Side-chain edits in a minibinder against an MPN domain-containing protein

Target, an MPN domain-containing protein from Gammaproteobacteria: MQHALANRQHETFAVLYLNNQHAILDMEELFQGTIDAASVYPREVVRHVLNKGAAAVILCHNHPSGSTQASQADIQITRRLQSALELIDVRVLDHLIVAGSHVVSFTEQGLM

Starting binder, 72 residues: ESLAEEVRQLLKKVKRILSKYFVFNPETLFLIFKFVFKMFLKDFDVSDEDSEEAEKVFLEIMKELEEEIENQ

Structure prediction before any mutation:
């Protein structure tokens, strides 16, 4: 029953939607909970991307623990989203982790 | 470190990381900073009162940046 103590702080997965000129079209928080294949759904990201008319996105999620390290799950879901969006000509430009006052970029870390 | 300094450090790094994707003008900076600032707030599990203070700090920082841009 003490699952509430293990899940007090939730990761939130958000998307910044861009047009071909990288102008910002919108931003949305799409998923909450541990960021992995069970909580992040590529078809929902694709649906929102198409509804916004986006040509590119920047992904973002937070780490309430303060950890700046991307998990294997973070890396895998990012690659799945890249593959799904490439099929519809939408580029994932970067994925940011916000951990307190620290921010980490997947592209700077060589993770994508 | 004060809340204001933590927010300034966050926004400075976000601007550096994302500079390769954007041509920064005041509107673009505001939207990007707002996007990242909202994620920052989720990491702190803040009360409504602390959230209002953090938003005031964010708006003060944005006003300072807009003034710096106008003075260039």
């Amino acid at each position: 029953m003490q699952h509430a103590l293990a899940n007090r702080q939730h990761e939130t997965f958000a998307v910044l939607y861009l047009n071909n000129q990288h102008a910002i079209l919108d931003m949305e928080e799409l998923f909450q909970g541990t960021i992995d294949a069970a909580s992040v759904y590529p078809r929902e990201v694709v649906r929102h991307v198409l509804n916004k008319g986006a040509a590119a996105v920047i992904l973002c999620h937070n780490h309430p623990s303060g950890s700046t390290q991307a998990s294997q799950a973070d890396i895998q879901i990012t690659r799945r989203l890249q593959s799904a969006l490439e099929l519809i000509d939408v580029r994932v430009l970067d994925h940011l982790i916000v951990a307190g006052s620290h921010v980490v970029s997947f592209t700077e870390q060589g993770l994508m | 470190e004060s809340l204001a300094e933590e927010v300034r450090q966050l926004l400075k790094k976000v601007k550096r990381i994302l500079s390769k994707y954007f041509v920064f003008n005041p509107e673009t900076l505001f939207l990007i900073f707002k996007f990242v600032f909202k994620m920052f707030l989720k990491d702190f599990d803040v009360s409504d009162e602390d959230s209002e203070e953090a938003e005031k700090v964010f708006l003060e920082i944005m006003k300072e940046l807009e003034e710096e841009i106008e003075n260039q």

The site consisted mainly of target strands and adjoining loops. Binder helix 1 ran past target Ser101, Val103 and Thr107, while helix 2 covered a surface including target Leu16, Met27 and Cys60. All structures and effects described here are model predictions, untested by experiment. Each design was made from and compared with the template, the best binder so far.

Phe44→Trp decreased predicted affinity. The binder's loop phenylalanine had rested against target Gly100, whereas tryptophan found no lasting contact, perhaps because its larger ring fitted poorly there.

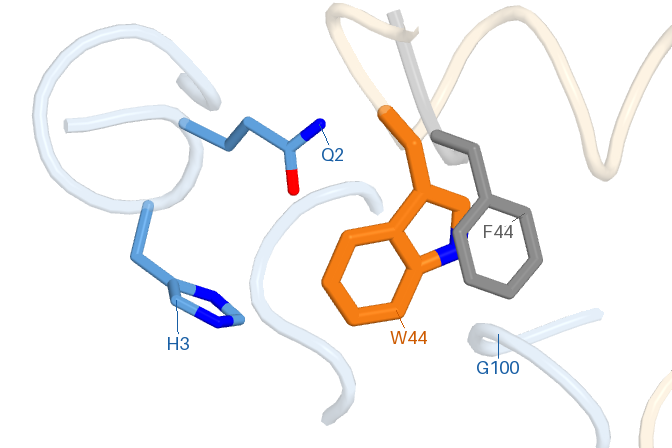
Phe44→Trp near target Gln2, His3 and Gly100, with the old side chain gray, the new one orange and target residues blue. Each close-up shows one of several predicted models, with close polar atoms joined by dashes; some don't hold up in repeat predictions, and the text doesn't count them.

With Leu31→Arg + Lys42→Leu, computed binding went down. In helix 2, Arg31 traded nonpolar contact with target Ile24 and Met27 for a salt bridge to Asp26. Leu42 lost the bridge to target Glu29, although binder Lys38 took it over. The new ion pairs apparently did not compensate.

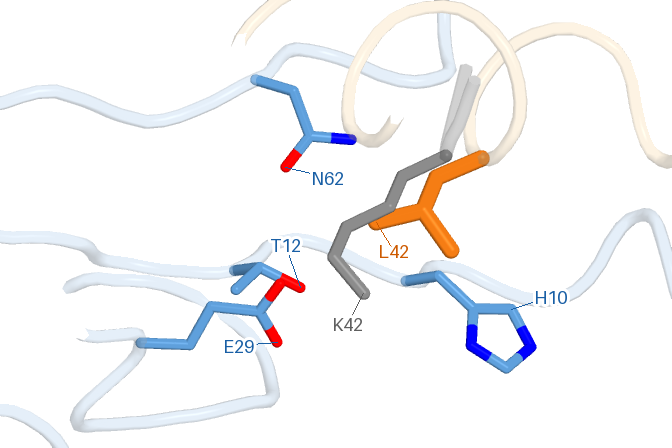
Lys42→Leu with target Thr12, Glu29 and Asn62.

Leu10→Asp + Phe40→His was expected to reduce affinity greatly. Binder Leu10 had lain against target Ser101 and Val103, and binder Phe40 against target Gly100 and Ser101. Polar replacements may have disrupted this shared patch, but no reliable pose emerged to show how.

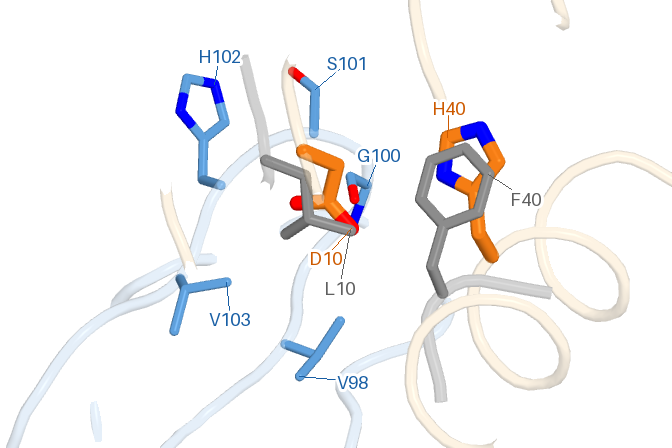
Leu10→Asp + Phe40→His with target Gly100, Ser101 and Val103.

Predicted affinity decreased with Tyr21→Arg + Phe22→Ala. At the end of helix 1, tyrosine had hydrogen-bonded to target His22, Leu93, Asp94 and Thr107; arginine kept only Thr107. In the following loop, alanine retained target His22 but lost Leu18, Ile24 and Ile58, a nonpolar cluster suited to an aromatic ring. Either loss could have mattered.

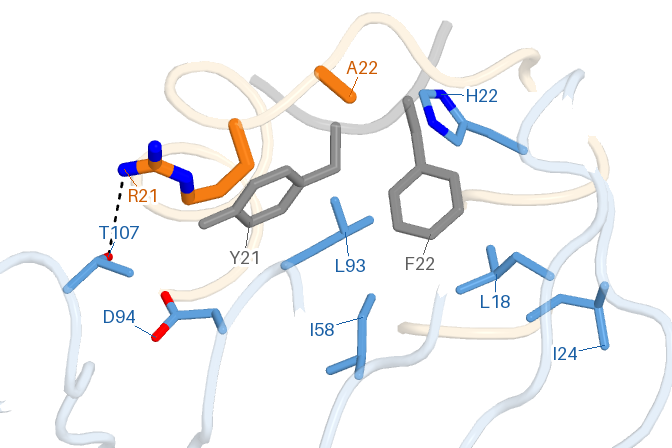
Tyr21→Arg + Phe22→Ala with target His22, Ile58, Asp94 and Thr107.

Lys13→Met + Tyr21→Thr also lowered computed binding. Methionine touched target His102 and Val103 but lacked lysine's hydrogen bond to the Val103 backbone. Threonine only grazed target Thr107 and was probably too short to replace tyrosine's network, despite new contacts from binder Phe24 and Thr28 to target His22.

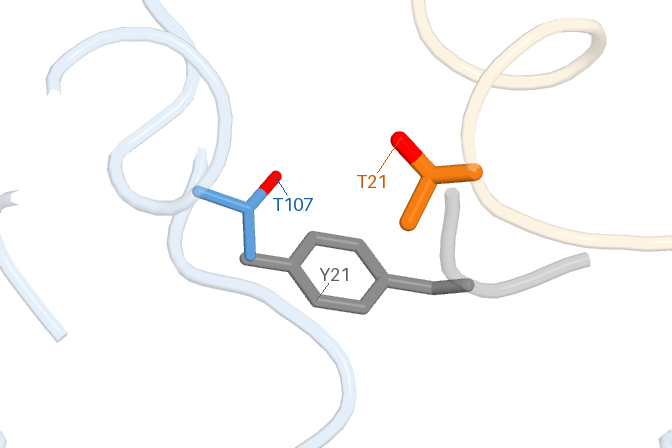
Tyr21→Thr with target Thr107, the old binder superimposed on the new pose.

Met39→Glu was expected to reduce affinity. From helix 2, methionine had contacted target Thr12, Cys60, His61, Asn62 and Val98. Glutamate kept only the last two and hydrogen-bonded to Asn62, while binder Asp43 lost its own bond to that residue. A flexible nonpolar chain seemed to suit this surface better than a carboxylate, which is costly to remove from water.

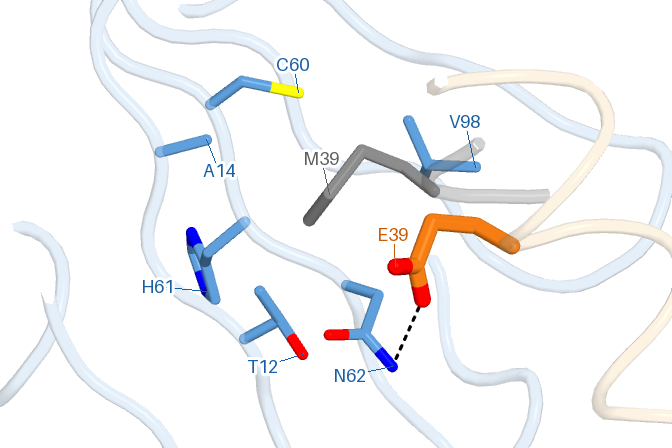
Met39→Glu with target Thr12, Cys60, His61, Asn62 and Val98.

Computed binding went down sharply with Leu10→Glu. The binder could no longer be placed with confidence. This single edit showed the sensitivity of position 10, plausibly because a charge is poorly tolerated beside the nonpolar target Val103.

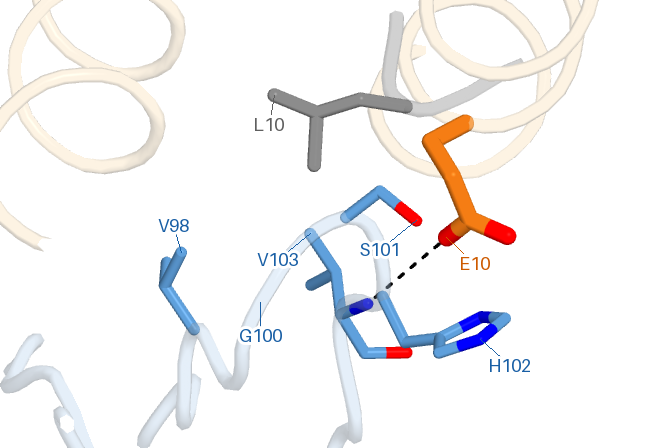
Leu10→Glu with target Ser101, His102 and Val103.

Leu10→Ile + Ile17→Ser produced a large decrease in predicted affinity, with no dependable pose. Both original helix 1 residues had touched target Val103, and binder Ile17 had also met target Ser105. Altered branching at position 10, lost nonpolar bulk at position 17, or both could have been responsible.

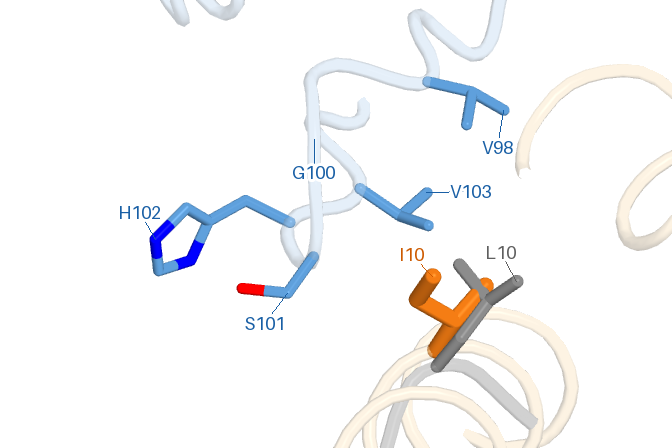
Leu10→Ile with target Val98, Ser101 and Val103.

Lys13→Glu increased predicted affinity, and this design became the template. Glutamate stayed against target Val103 but lost the hydrogen bond to its backbone. Binder Gln9 gained contact with target Ser101, while binder Leu10 and Val14 drew back from target Val103. These mixed changes did not explain the gain.

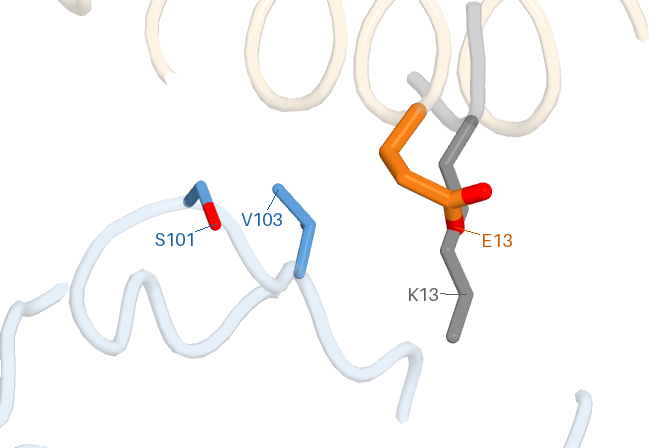
Lys13→Glu with target Ser101 and Val103.

For Leu31→Met + Leu59→Asp, computed binding went down. Binder position 31 shifted its contact from target Asp26 to Met27, and binder Phe22 and Ile32 both lost target Leu16. Position 59, in helix 3, made no sustained target contact, although aspartate there might have destabilized the binder's fold.

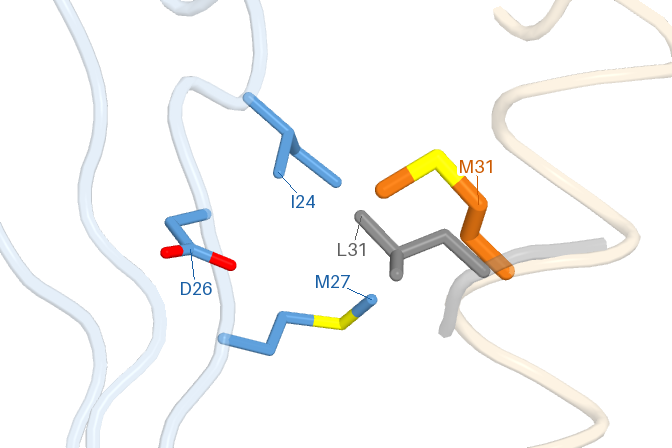
Leu31→Met with target Ile24, Asp26 and Met27.

Leu10→Ala + Leu18→Tyr was expected to reduce affinity substantially. In the template, binder Leu10 touched target Ser101, and binder Leu18 touched target Ile58 and Leu96. Alanine may have left a gap, or tyrosine may have crowded its neighbors, but the pose was too uncertain to tell.

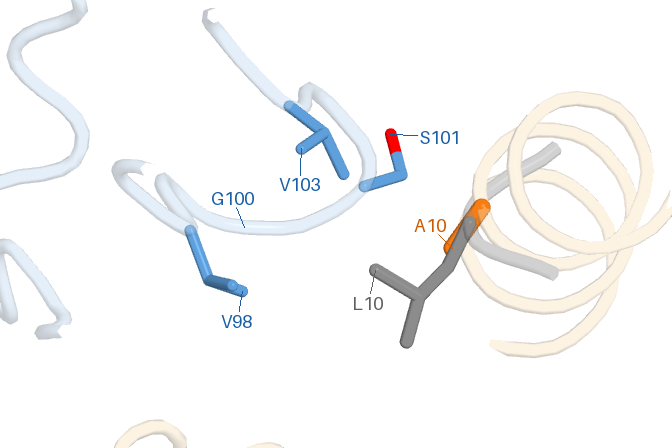
Leu10→Ala with target Ser101 and Val103, the variant superimposed on the template's pose.

Glu13→Arg left predicted affinity about the same, so glutamate was retained. Arginine kept contact with target Val103 and added hydrogen bonds to Ser101 and His102 without evident benefit. Since opposite charges fared alike, charge alone was unlikely to explain glutamate's advantage over lysine.

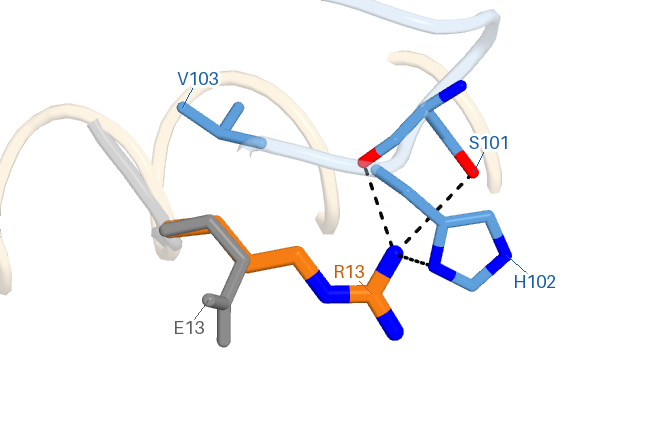
Glu13→Arg with target Ser101, His102 and Val103.

With Val14→Thr + Ile32→Ala, computed binding went up greatly, and both edits entered the template. Threonine, like valine, only brushed target Val103. Alanine gave up isoleucine's contact with target Leu16 and scarcely reached Ile24. Meanwhile, binder Glu6 and Leu10 regained target Ser101 and Val103, respectively, and binder Glu13 hydrogen-bonded to target His102. The pair may have let helix 1 settle better, but neither edit was tested alone.

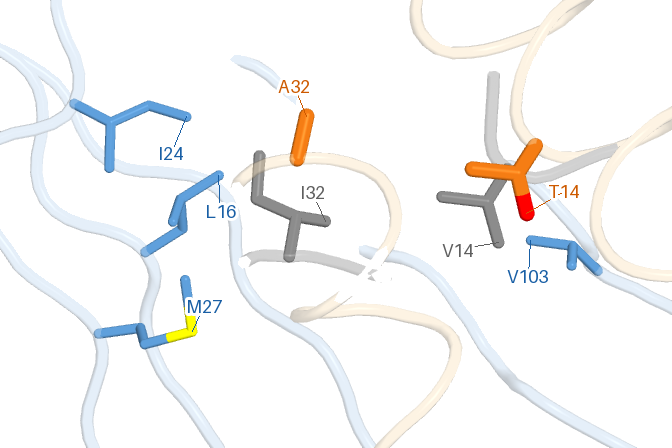
Val14→Thr + Ile32→Ala with target Leu16, Ile24, Met27 and Val103.

Lys20→Arg + Phe33→Leu decreased predicted affinity. Arginine preserved the hydrogen bond from helix 1 to target Thr107, and neither residue at binder position 33 engaged the target consistently. Binder Glu13 lost contact with target Val103, and binder Leu31 with target Met27, suggesting an indirect effect.

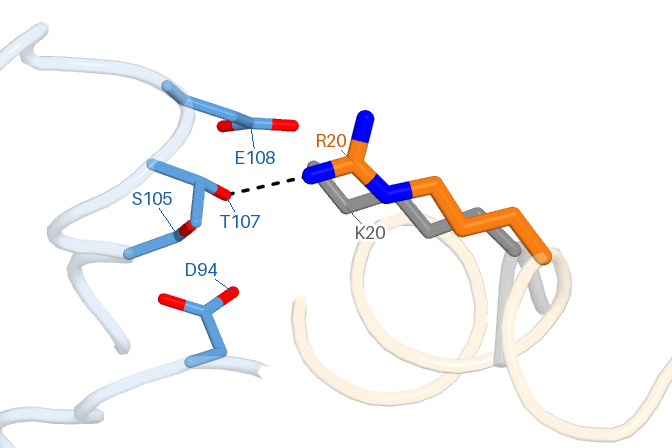
Lys20→Arg with target Asp94, Ser105, Thr107 and Glu108.

A large drop in computed binding followed Asn25→Phe + Leu31→Met. Methionine met target Ile24 and Met27 just as leucine had, and binder loop position 25 remained without a steady target partner. The contacts offered no explanation, though replacing asparagine might have strained the loop.

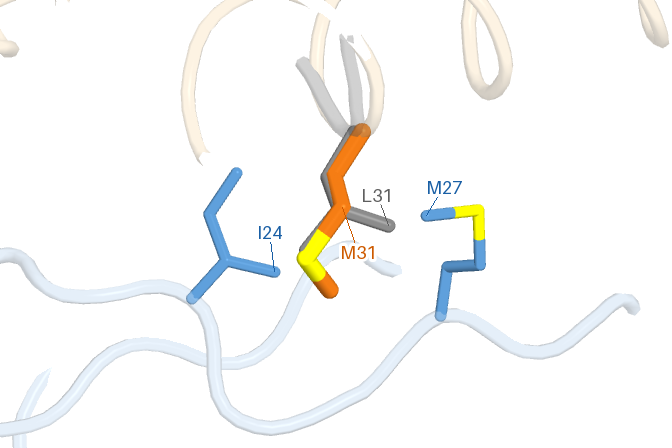
Leu31→Met with target Ile24 and Met27.

Tyr21→His + Val23→Ile was expected to reduce affinity markedly. Histidine still touched target Ile58 and Leu93 and kept the backbone bond to His22, but lost the hydrogen bonds to Leu93, Asp94 and Thr107. Binder position 23 had no stable target contact before or after. The missing tyrosine hydroxyl was a plausible cause, though the edits were not separated.

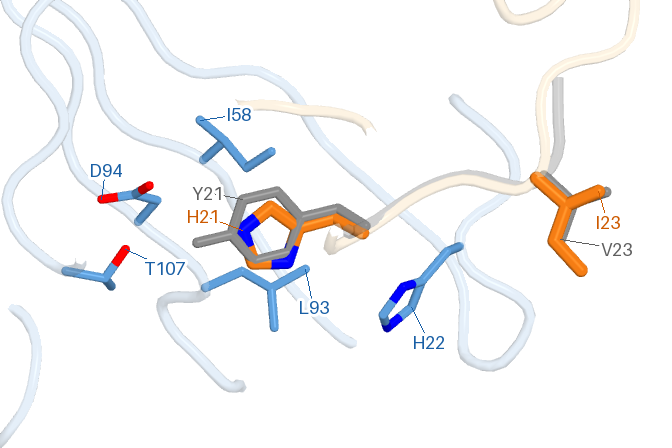
Tyr21→His + Val23→Ile with target His22, Ile58, Leu93, Asp94 and Thr107.

Lys20→Arg alone left computed binding essentially unchanged and was not adopted. Arginine rested against target Thr107 without lysine's hydrogen bond. This tolerance suggested that the earlier decrease with Lys20→Arg + Phe33→Leu arose from Phe33→Leu or from the combination.

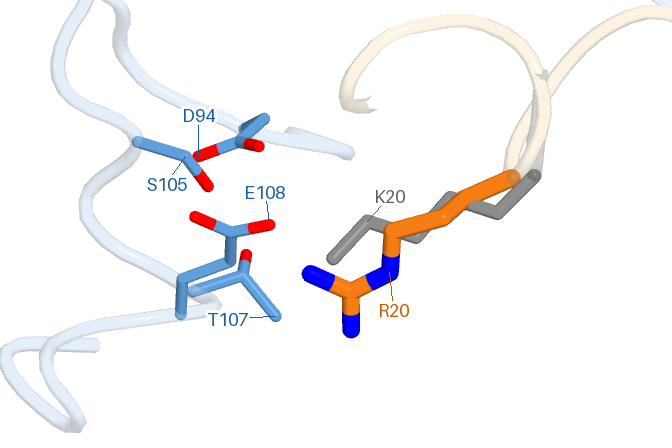
Lys20→Arg beside target Asp94, Ser105, Thr107 and Glu108.

The best design carried Lys13→Glu + Val14→Thr + Ile32→Ala, with a confidently modelled interface and far higher predicted affinity than the starting binder: ESLAEEVRQLLKETKRILSKYFVFNPETLFLAFKFVFKMFLKDFDVSDEDSEEAEKVFLEIMKELEEEIENQ

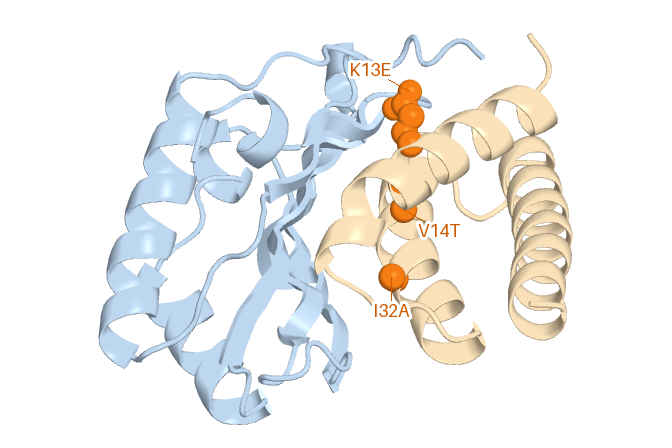
The whole final complex, with the target pale blue, the binder pale orange and side chains differing from the start as orange spheres.

Overall, the predictions favored a nonpolar binding face edged with polar contacts. On helix 1, this meant Leu10 and Ile17 against target Val103, and tyrosine at position 21 to bond with target Leu93, Asp94 and Thr107. Binder Phe22 supplied an aromatic ring for target Leu18, Ile24 and Ile58. On helix 2, the preferred design kept Leu31 against target Ile24 and Met27, Met39 against target Cys60 and Val98, the never-edited Phe35 between them, and Phe40 beside target Gly100. Binder Arg16 and Lys42 formed salt bridges with target Glu108 and Glu29, respectively.

The predictions also favored glutamate or arginine at binder position 13, and Thr14 together with Ala32. They disfavored acidic residues at binder positions 10 and 39, tryptophan at 44, and every design that replaced Leu10, Tyr21 or Leu31, although the last two were only edited alongside other positions.